Researcher: Small ribosomal subunit protein bS6 presents a sheet where hydrophobic and charged side chains lie close together. How does a minibinder cover the first kind while accommodating the second?

The target is: MAIYETIFILDSLLSPKEIDAAIERFSGIIKENGGSIRKVDKWGKKRLAYEIQKKQYGFYAAIEFEGTGNIPKELESEYNFNDNVLRYLTYRYDKHKLKAMELQEKEAAQKAEPAAPAPEPEPAAQEETVATEAAPEQQEQKEGEE

The starting binder is: GPEERAAEFIVAGREILARQLDYMKASEEERRFIRAAGERFVERLRREPGNEELARNYRIFLVFPEQAYAEYLAAQ

Structure prediction before any mutation:
């Protein structure tokens, strides 16, 4: 048993009822395969800066669950079949990798690595936390190329 | 607490992005931008491990990281 999160973008032309039905179907797949739902988040509609399948908007949602490694495969099979799923990402949390990653960062810092240049992708544009008002970020002129 | 939870999430997120960048058909400039944007999220999450909105924005970035670069170019 491990903790997973699955994140997906749905066609925003789906009605709220259709969106809820899709989330419920994905949750059902998790439960049918022995998993348990920990949290469901609906993040809402957001404008896509890059069209996916000629869609300009997507509805973002996530499900956190506990289960076995077969569940991500079952979910991804369903997502690939479902024309309303534009993008998806499923991943697992791993405490052992946390320790390994912390060791890597400690070793890199001890080798006096200079600060990497960081672009300024400040999402100062605002989080539209509600509803179907997923206005894309407006204008953030902080130019931090690098 | 939230510090341990954020640390586990950061480990997963960094691994996800590294794999996406390996598969991505993108220029070195785009890959470098996306990698740097991801590290900026990590730094902020470490400073604010209980910030749910920040954690959500990182997830949104991870599912479609190309969008961050497209938005950056549009803002030029």
């Amino acid at each position: 048993m491990a903790i997973y999160e699955t994140i997906f973008i749905l066609d925003s032309l789906l009605s709220p009822k259709e969106i809820d039905a899709a989330i419920e179907r994905f949750s059902g797949i998790i439960k049918e395969n022995g998993g348990s739902i920990r949290k469901v988040d609906k993040w809402g509609k957001k404008r896509l800066a890059y069209e996916i399948q000629k869609k300009q908007y997507g509805f973002y949602a996530a499900i956190e669950f506990e289960g076995t490694g077969n569940i991500p495969k079952e979910l991804e099979s369903e997502y690939n079949f479902n024309d309303n799923v534009l993008r998806y990402l499923t991943y697992r949390y791993d405490k052992h990798k946390l320790k390994a990653m912390e060791l890597q960062e400690k070793e890199a810092a001890q080798k006096a690595e200079p600060a990497a240049p960081a672009p300024e992708p400040e999402p100062a544009a605002q989080e539209e936390t509600v509803a179907t008002e997923a206005a894309p970020e407006q204008q953030e002129q902080k130019e931090g190329e690098e | 607490g939230p510090e341990e939870r954020a640390a586990e999430f950061i480990v997963a997120g960094r691994e996800i992005l590294a794999r996406q960048l390996d598969y991505m058909k993108a220029s070195e400039e785009e890959r470098r931008f996306i990698r740097a944007a991801g590290e900026r999220f990590v730094e902020r999450l470490r400073r604010e491990p209980g910030n749910e909105e920040l954690a959500r924005n990182y997830r949104i970035f991870l599912v479609f990281p190309e969008q961050a670069y497209a938005e950056y170019l549009a803002a030029q």

Modeller: We can compare each variant with the template, the best design so far. All structures and binding effects here come from computation, not measurement.

Researcher: What does leucine in place of Glu8, in the binder's first helix, do?

Modeller: Predicted binding is weaker. The glutamate has no lasting contact, and leucine only grazes target His96 in a shifted pose, probably leaving its hydrophobic surface exposed.

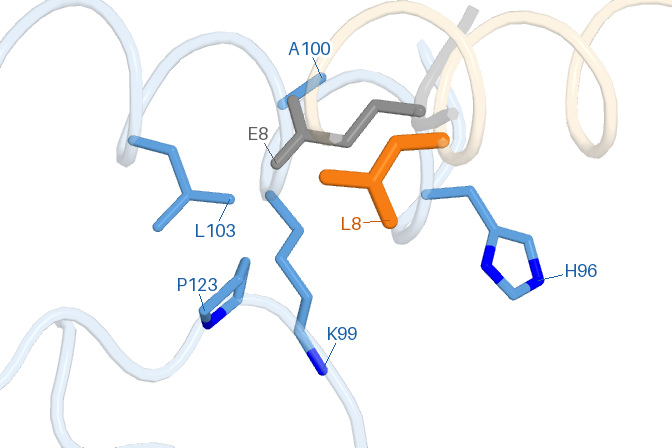
Leucine in place of Glu8, with the old side chain gray, the new one orange, and target residues including His96 and Lys99 blue. These views use one predicted model apiece and draw its polar contacts as dashes; the text follows the consensus of the predictions, so the two can differ.

Researcher: And methionine in place of Val11, glutamate in place of Phe33 and tryptophan in place of Val63, across the first three helices?

Modeller: Predicted binding is far weaker, with no reliable pose. Only Val63 has steady contacts beforehand, against target Ile7, Ile9 and Leu89. Tryptophan may be too large there, though its effect is not isolated.

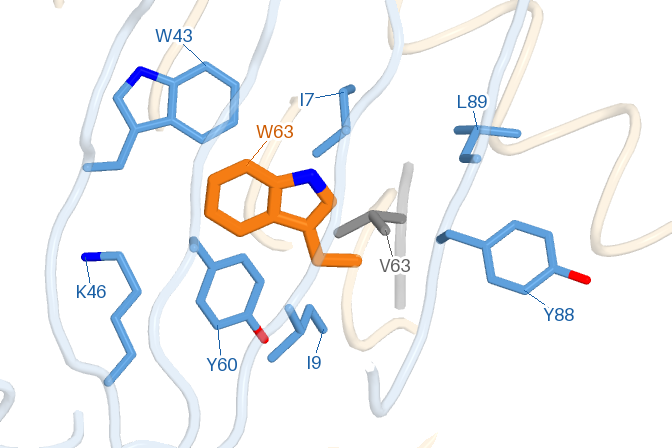
Tryptophan in place of Val63, with target Ile7, Ile9 and Leu89.

Researcher: What about leucine in place of Ile16, in the first helix?

Modeller: Predicted binding is about the same. The pose shifts, but both isomers rest on target Leu89 and Tyr91, which apparently accept either shape. Isoleucine stays.

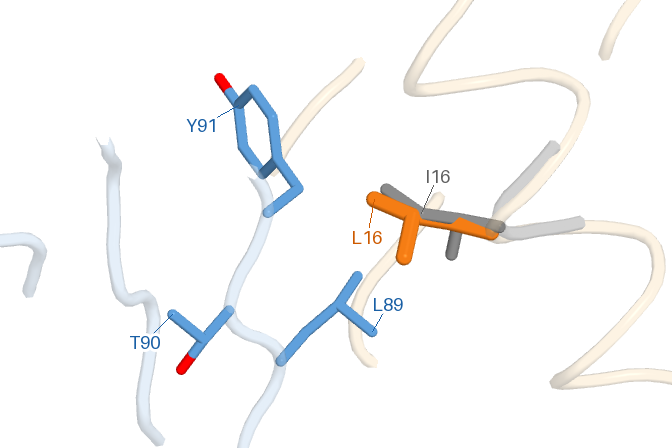
Leucine in place of Ile16, with target Leu89, Thr90 and Tyr91.

Researcher: And leucine in place of Ile10, in that same helix?

Modeller: It leaves predicted binding essentially unchanged. Neither side chain steadily touches the target.

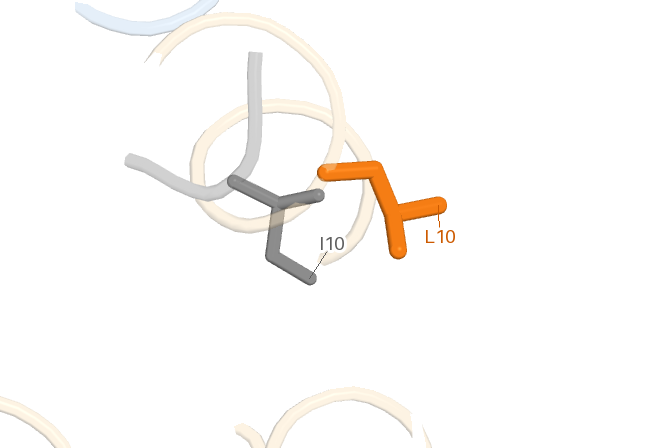
Leucine in place of Ile10, with no target residue near enough to draw.

Researcher: Suppose we combine valine in place of Ile16, isoleucine in place of Phe64 and glutamate in place of Gln67?

Modeller: That gives much weaker predicted binding and no trustworthy placement. In the template, loop residue Phe64 lies against target Ile9, Leu48, Tyr50, Ile52 and Arg87. Gln67, in the fourth helix, hydrogen-bonds to target Tyr60 and the Arg47 backbone. Smaller hydrophobic side chains and a lost amide donor could each contribute.

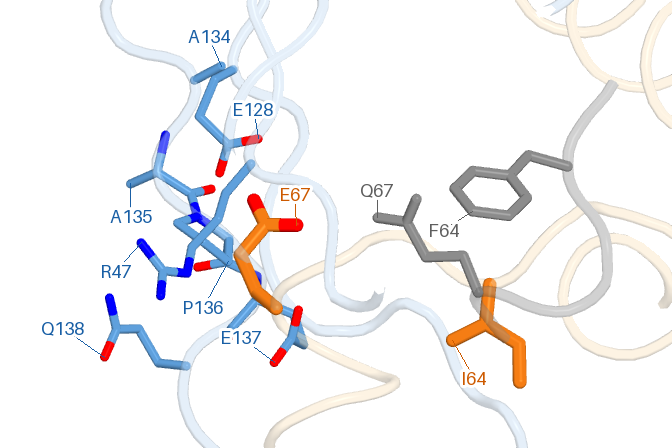
Isoleucine in place of Phe64 and glutamate in place of Gln67, with target Arg47, Glu137 and Gln138.

Researcher: How does tyrosine in place of Arg14, in the first helix, fare?

Modeller: Binding is predicted to be weaker. Neither residue holds a target contact, but the pose moves. Binder Phe64 and Gln67 both leave target Leu48, which may outweigh a new hydrogen bond from Gln67 to the target's Ala49 backbone.

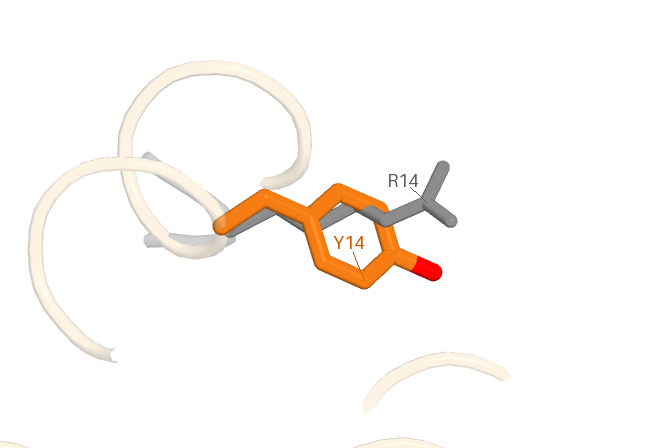
Tyrosine in place of Arg14, with no target residue near enough to draw.

Researcher: And tryptophan in place of Arg40, in the second helix?

Modeller: Predicted binding is far stronger, and this becomes the template. Arginine has no steady partner, whereas the broad ring lies against target Ala118, Pro119 and Pro121, plausibly burying nonpolar surface. As the pose adjusts, binder Val63 reaches target Arg87, Gln67 hydrogen-bonds to the target's Ala49 backbone, and Glu71 forms a salt bridge with target Lys46.

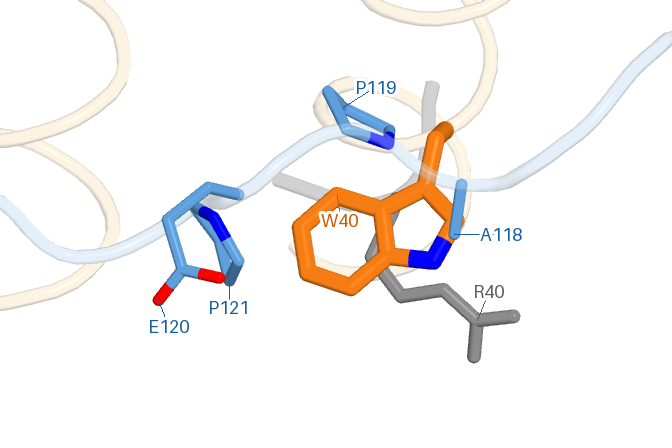
Tryptophan in place of Arg40, with target Ala118, Pro119 and Pro121.

Researcher: What of leucine in place of Phe9, valine in place of Ala37 and glutamine in place of Glu66, in the first, second and fourth helices?

Modeller: Predicted binding hardly changes, so the template stays. Leucine retains phenylalanine's contact with target Tyr91, and valine adds one with target Pro121. Position 66 loses its salt bridge to target Arg87, and those from binder Arg14 and Glu71 also disappear. Gains and losses may cancel.

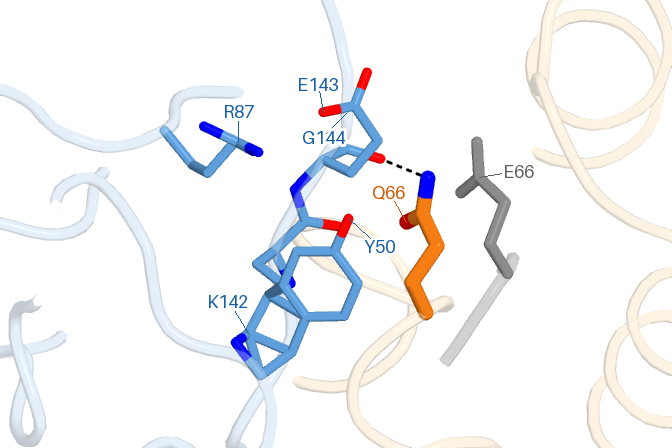
Glutamine in place of Glu66, with target Tyr50 and Arg87.

Researcher: And isoleucine in place of Val63?

Modeller: Predicted binding weakens. Isoleucine keeps valine's contacts, adding target Phe8 and a backbone hydrogen bond to target Arg87. However, the pose shifts and binder Glu71 loses its bridge to target Lys46. The extra bulk may displace the binder.

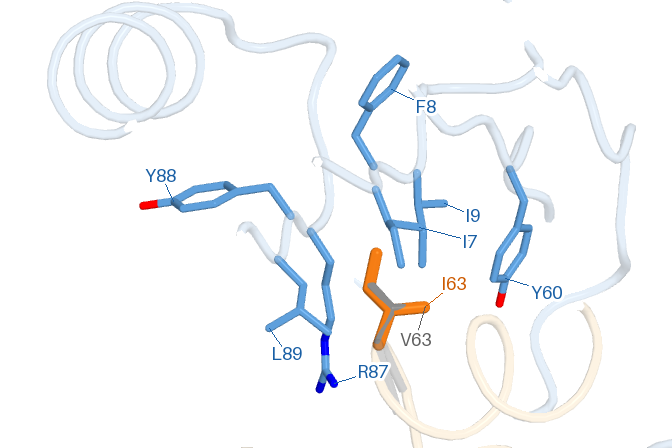
Isoleucine in place of Val63, with target Ile7, Phe8, Ile9 and Arg87.

Researcher: What does arginine in place of Asp22, in the first helix, do?

Modeller: Predicted binding stays about level. The charge reverses, but neither residue engages the target consistently, and the template is retained.

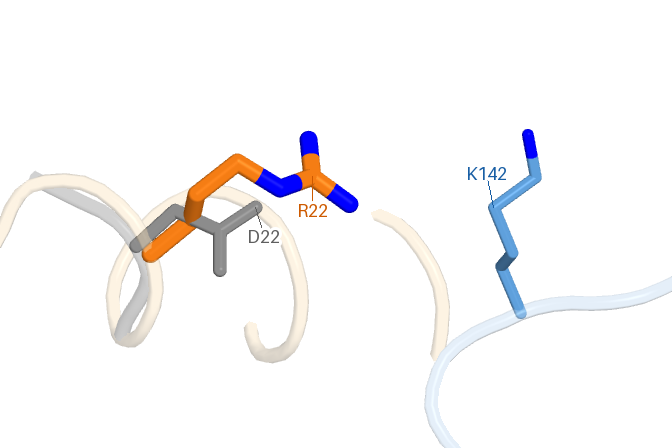
Arginine in place of Asp22, with target Lys142.

Researcher: How about leucine in place of Glu8 on the present template?

Modeller: Here predicted binding is stronger, and the mutation is carried forward. Glutamate touches only target Lys95, while leucine nestles among Tyr93, Lys95 and Leu98. The pose accompanying binder Trp40 seems to offer leucine a nonpolar surface that it could not reach in the starting design.

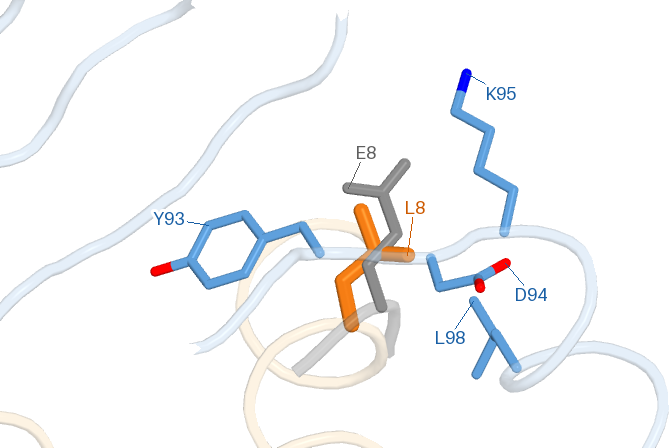
Leucine in place of Glu8, with target Tyr93, Lys95 and Leu98.

Researcher: And leucine in place of Arg5, one turn earlier?

Modeller: Much weaker binding is predicted. Arginine forms a salt bridge with target Glu64, despite the target's nearby Arg38. Leucine instead touches target Ala100, and binder Phe9, Val11 and Arg14 lose their contacts with target Tyr91, Leu98 and Glu105, respectively. The bridge may position the whole helix.

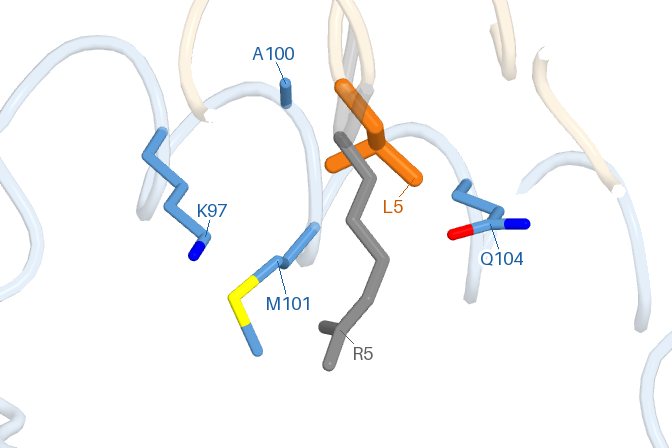
Leucine in place of Arg5, with target Lys97, Ala100 and Met101.

Researcher: What about asparagine in place of Glu15, further along that helix?

Modeller: Predicted binding is far weaker. Glutamate lies against target Lys97 and pairs with its charge. The shorter, neutral asparagine hydrogen-bonds to target Asp94 in a different pose, suggesting that the charge pair helps orient the binder.

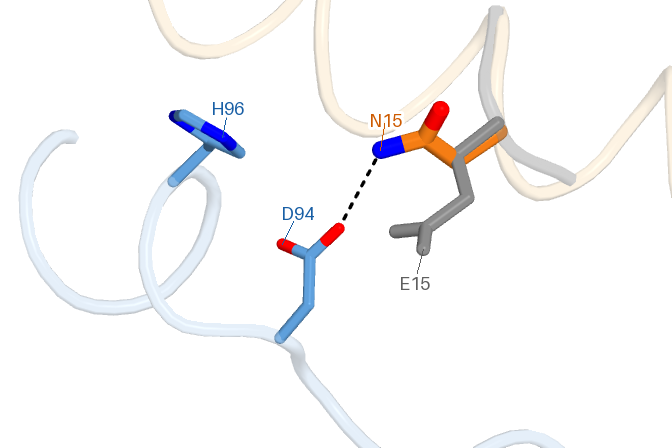
Asparagine in place of Glu15, with target Asp94 and His96.

Researcher: Suppose we take leucine in place of Phe9, arginine in place of Asp22 and histidine in place of Glu71?

Modeller: Together they make predicted binding stronger, and all three enter the template. In the fourth helix, Glu71 by now touches only target Ala49. Histidine keeps that contact, adds target Arg47 and Glu137, and hydrogen-bonds to the Arg47 backbone, which binder Gln67 releases. Leu9 merely brushes target Tyr91, and Arg22 has no steady partner. Histidine is a plausible cause, but no variant tests it alone.

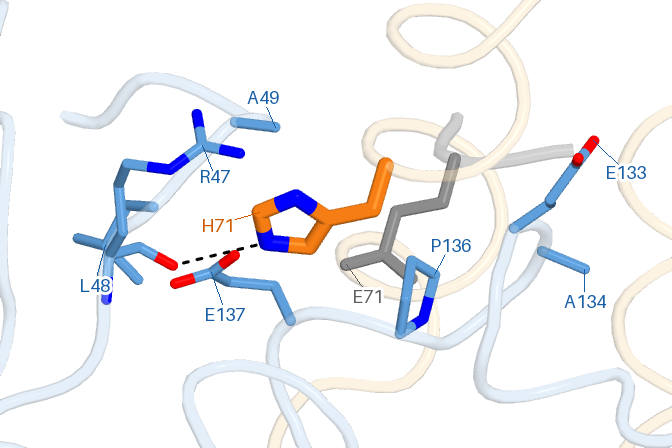
Histidine in place of Glu71, with target Arg47, Ala49 and Glu137.

Researcher: And phenylalanine in place of Ala68, also in the fourth helix?

Modeller: There is no clear change in predicted binding, so alanine stays. It skims target Ala134 and Gln138, while phenylalanine rests on Gln139 and binder Leu9 settles against target Tyr91. The contacts do not explain why this brings no gain.

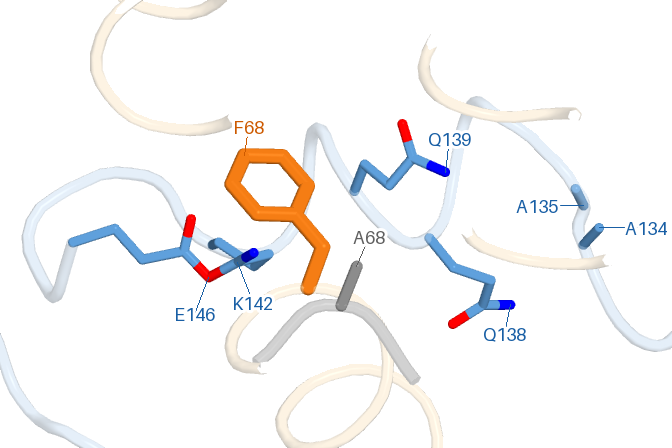
Phenylalanine in place of Ala68, with target Ala134, Gln138 and Gln139.

Researcher: What about asparagine in place of Arg5, glutamate in place of Leu8 and aspartate in place of Phe41?

Modeller: Predicted binding becomes far weaker, and no dependable pose emerges. The mutations remove the arginine paired with target Glu64, the leucine against target Tyr93, Lys95 and Leu98, and a second-helix ring resting on target Gln139. Their individual effects cannot be separated.

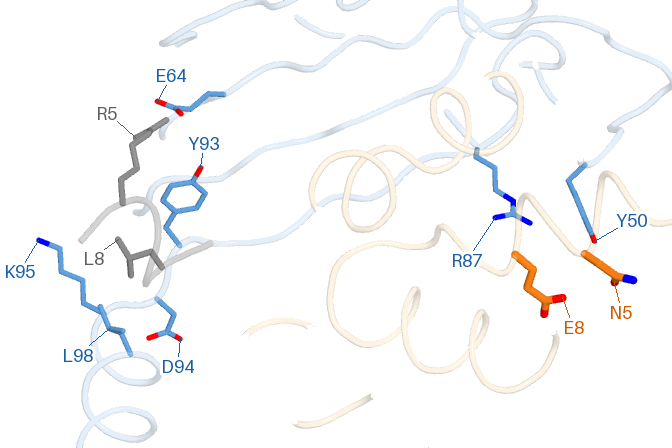
Glutamate in place of Leu8 and asparagine in place of Arg5, with target Glu64, Tyr93, Lys95 and Leu98.

Researcher: Which design ranks highest overall?

Modeller: The one carrying Leu8, Leu9, Arg22, Trp40 and His71. Its interface is confidently modelled, and its predicted binding is far stronger than the starting binder's.

Its sequence is: GPEERAALLIVAGREILARQLRYMKASEEERRFIRAAGEWFVERLRREPGNEELARNYRIFLVFPEQAYAHYLAAQ

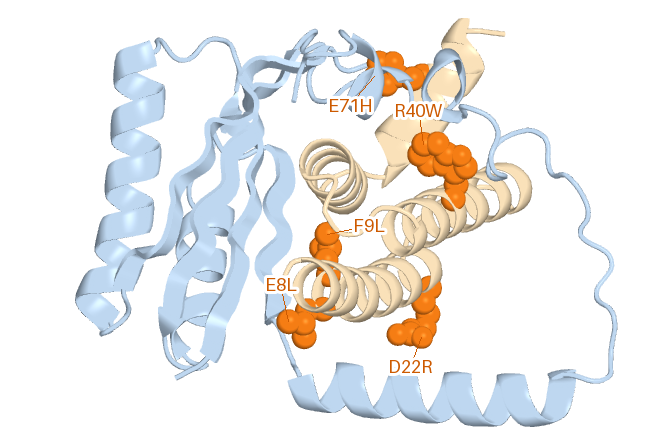
The final complex, with the target pale blue, the binder pale orange, and side chains that differ from the start as orange spheres.

Researcher: So what does this target want from a binder?

Modeller: The predictions favor a hydrophobic center, with binder Val63 and Phe64 covering the patch around target Ile9, and isoleucine or leucine at position 16. Around it, they favor complementary charges: Arg5 for target Glu64 and Glu15 for target Lys97. Binder Gln67 and His71 supply hydrogen bonds to the target backbone, although neither position is tested alone.

They also favor tryptophan at 40 and, once that is present, leucine at 8. In the final design, Trp40 meets target Ala125, Glu128 and Gln139. Its partners in this probably flexible tail vary between models, so those contacts deserve caution.

The predictions argue against extra bulk at 63, neutral replacements at 5 or 15, and, at least in the starting design, tyrosine at 14.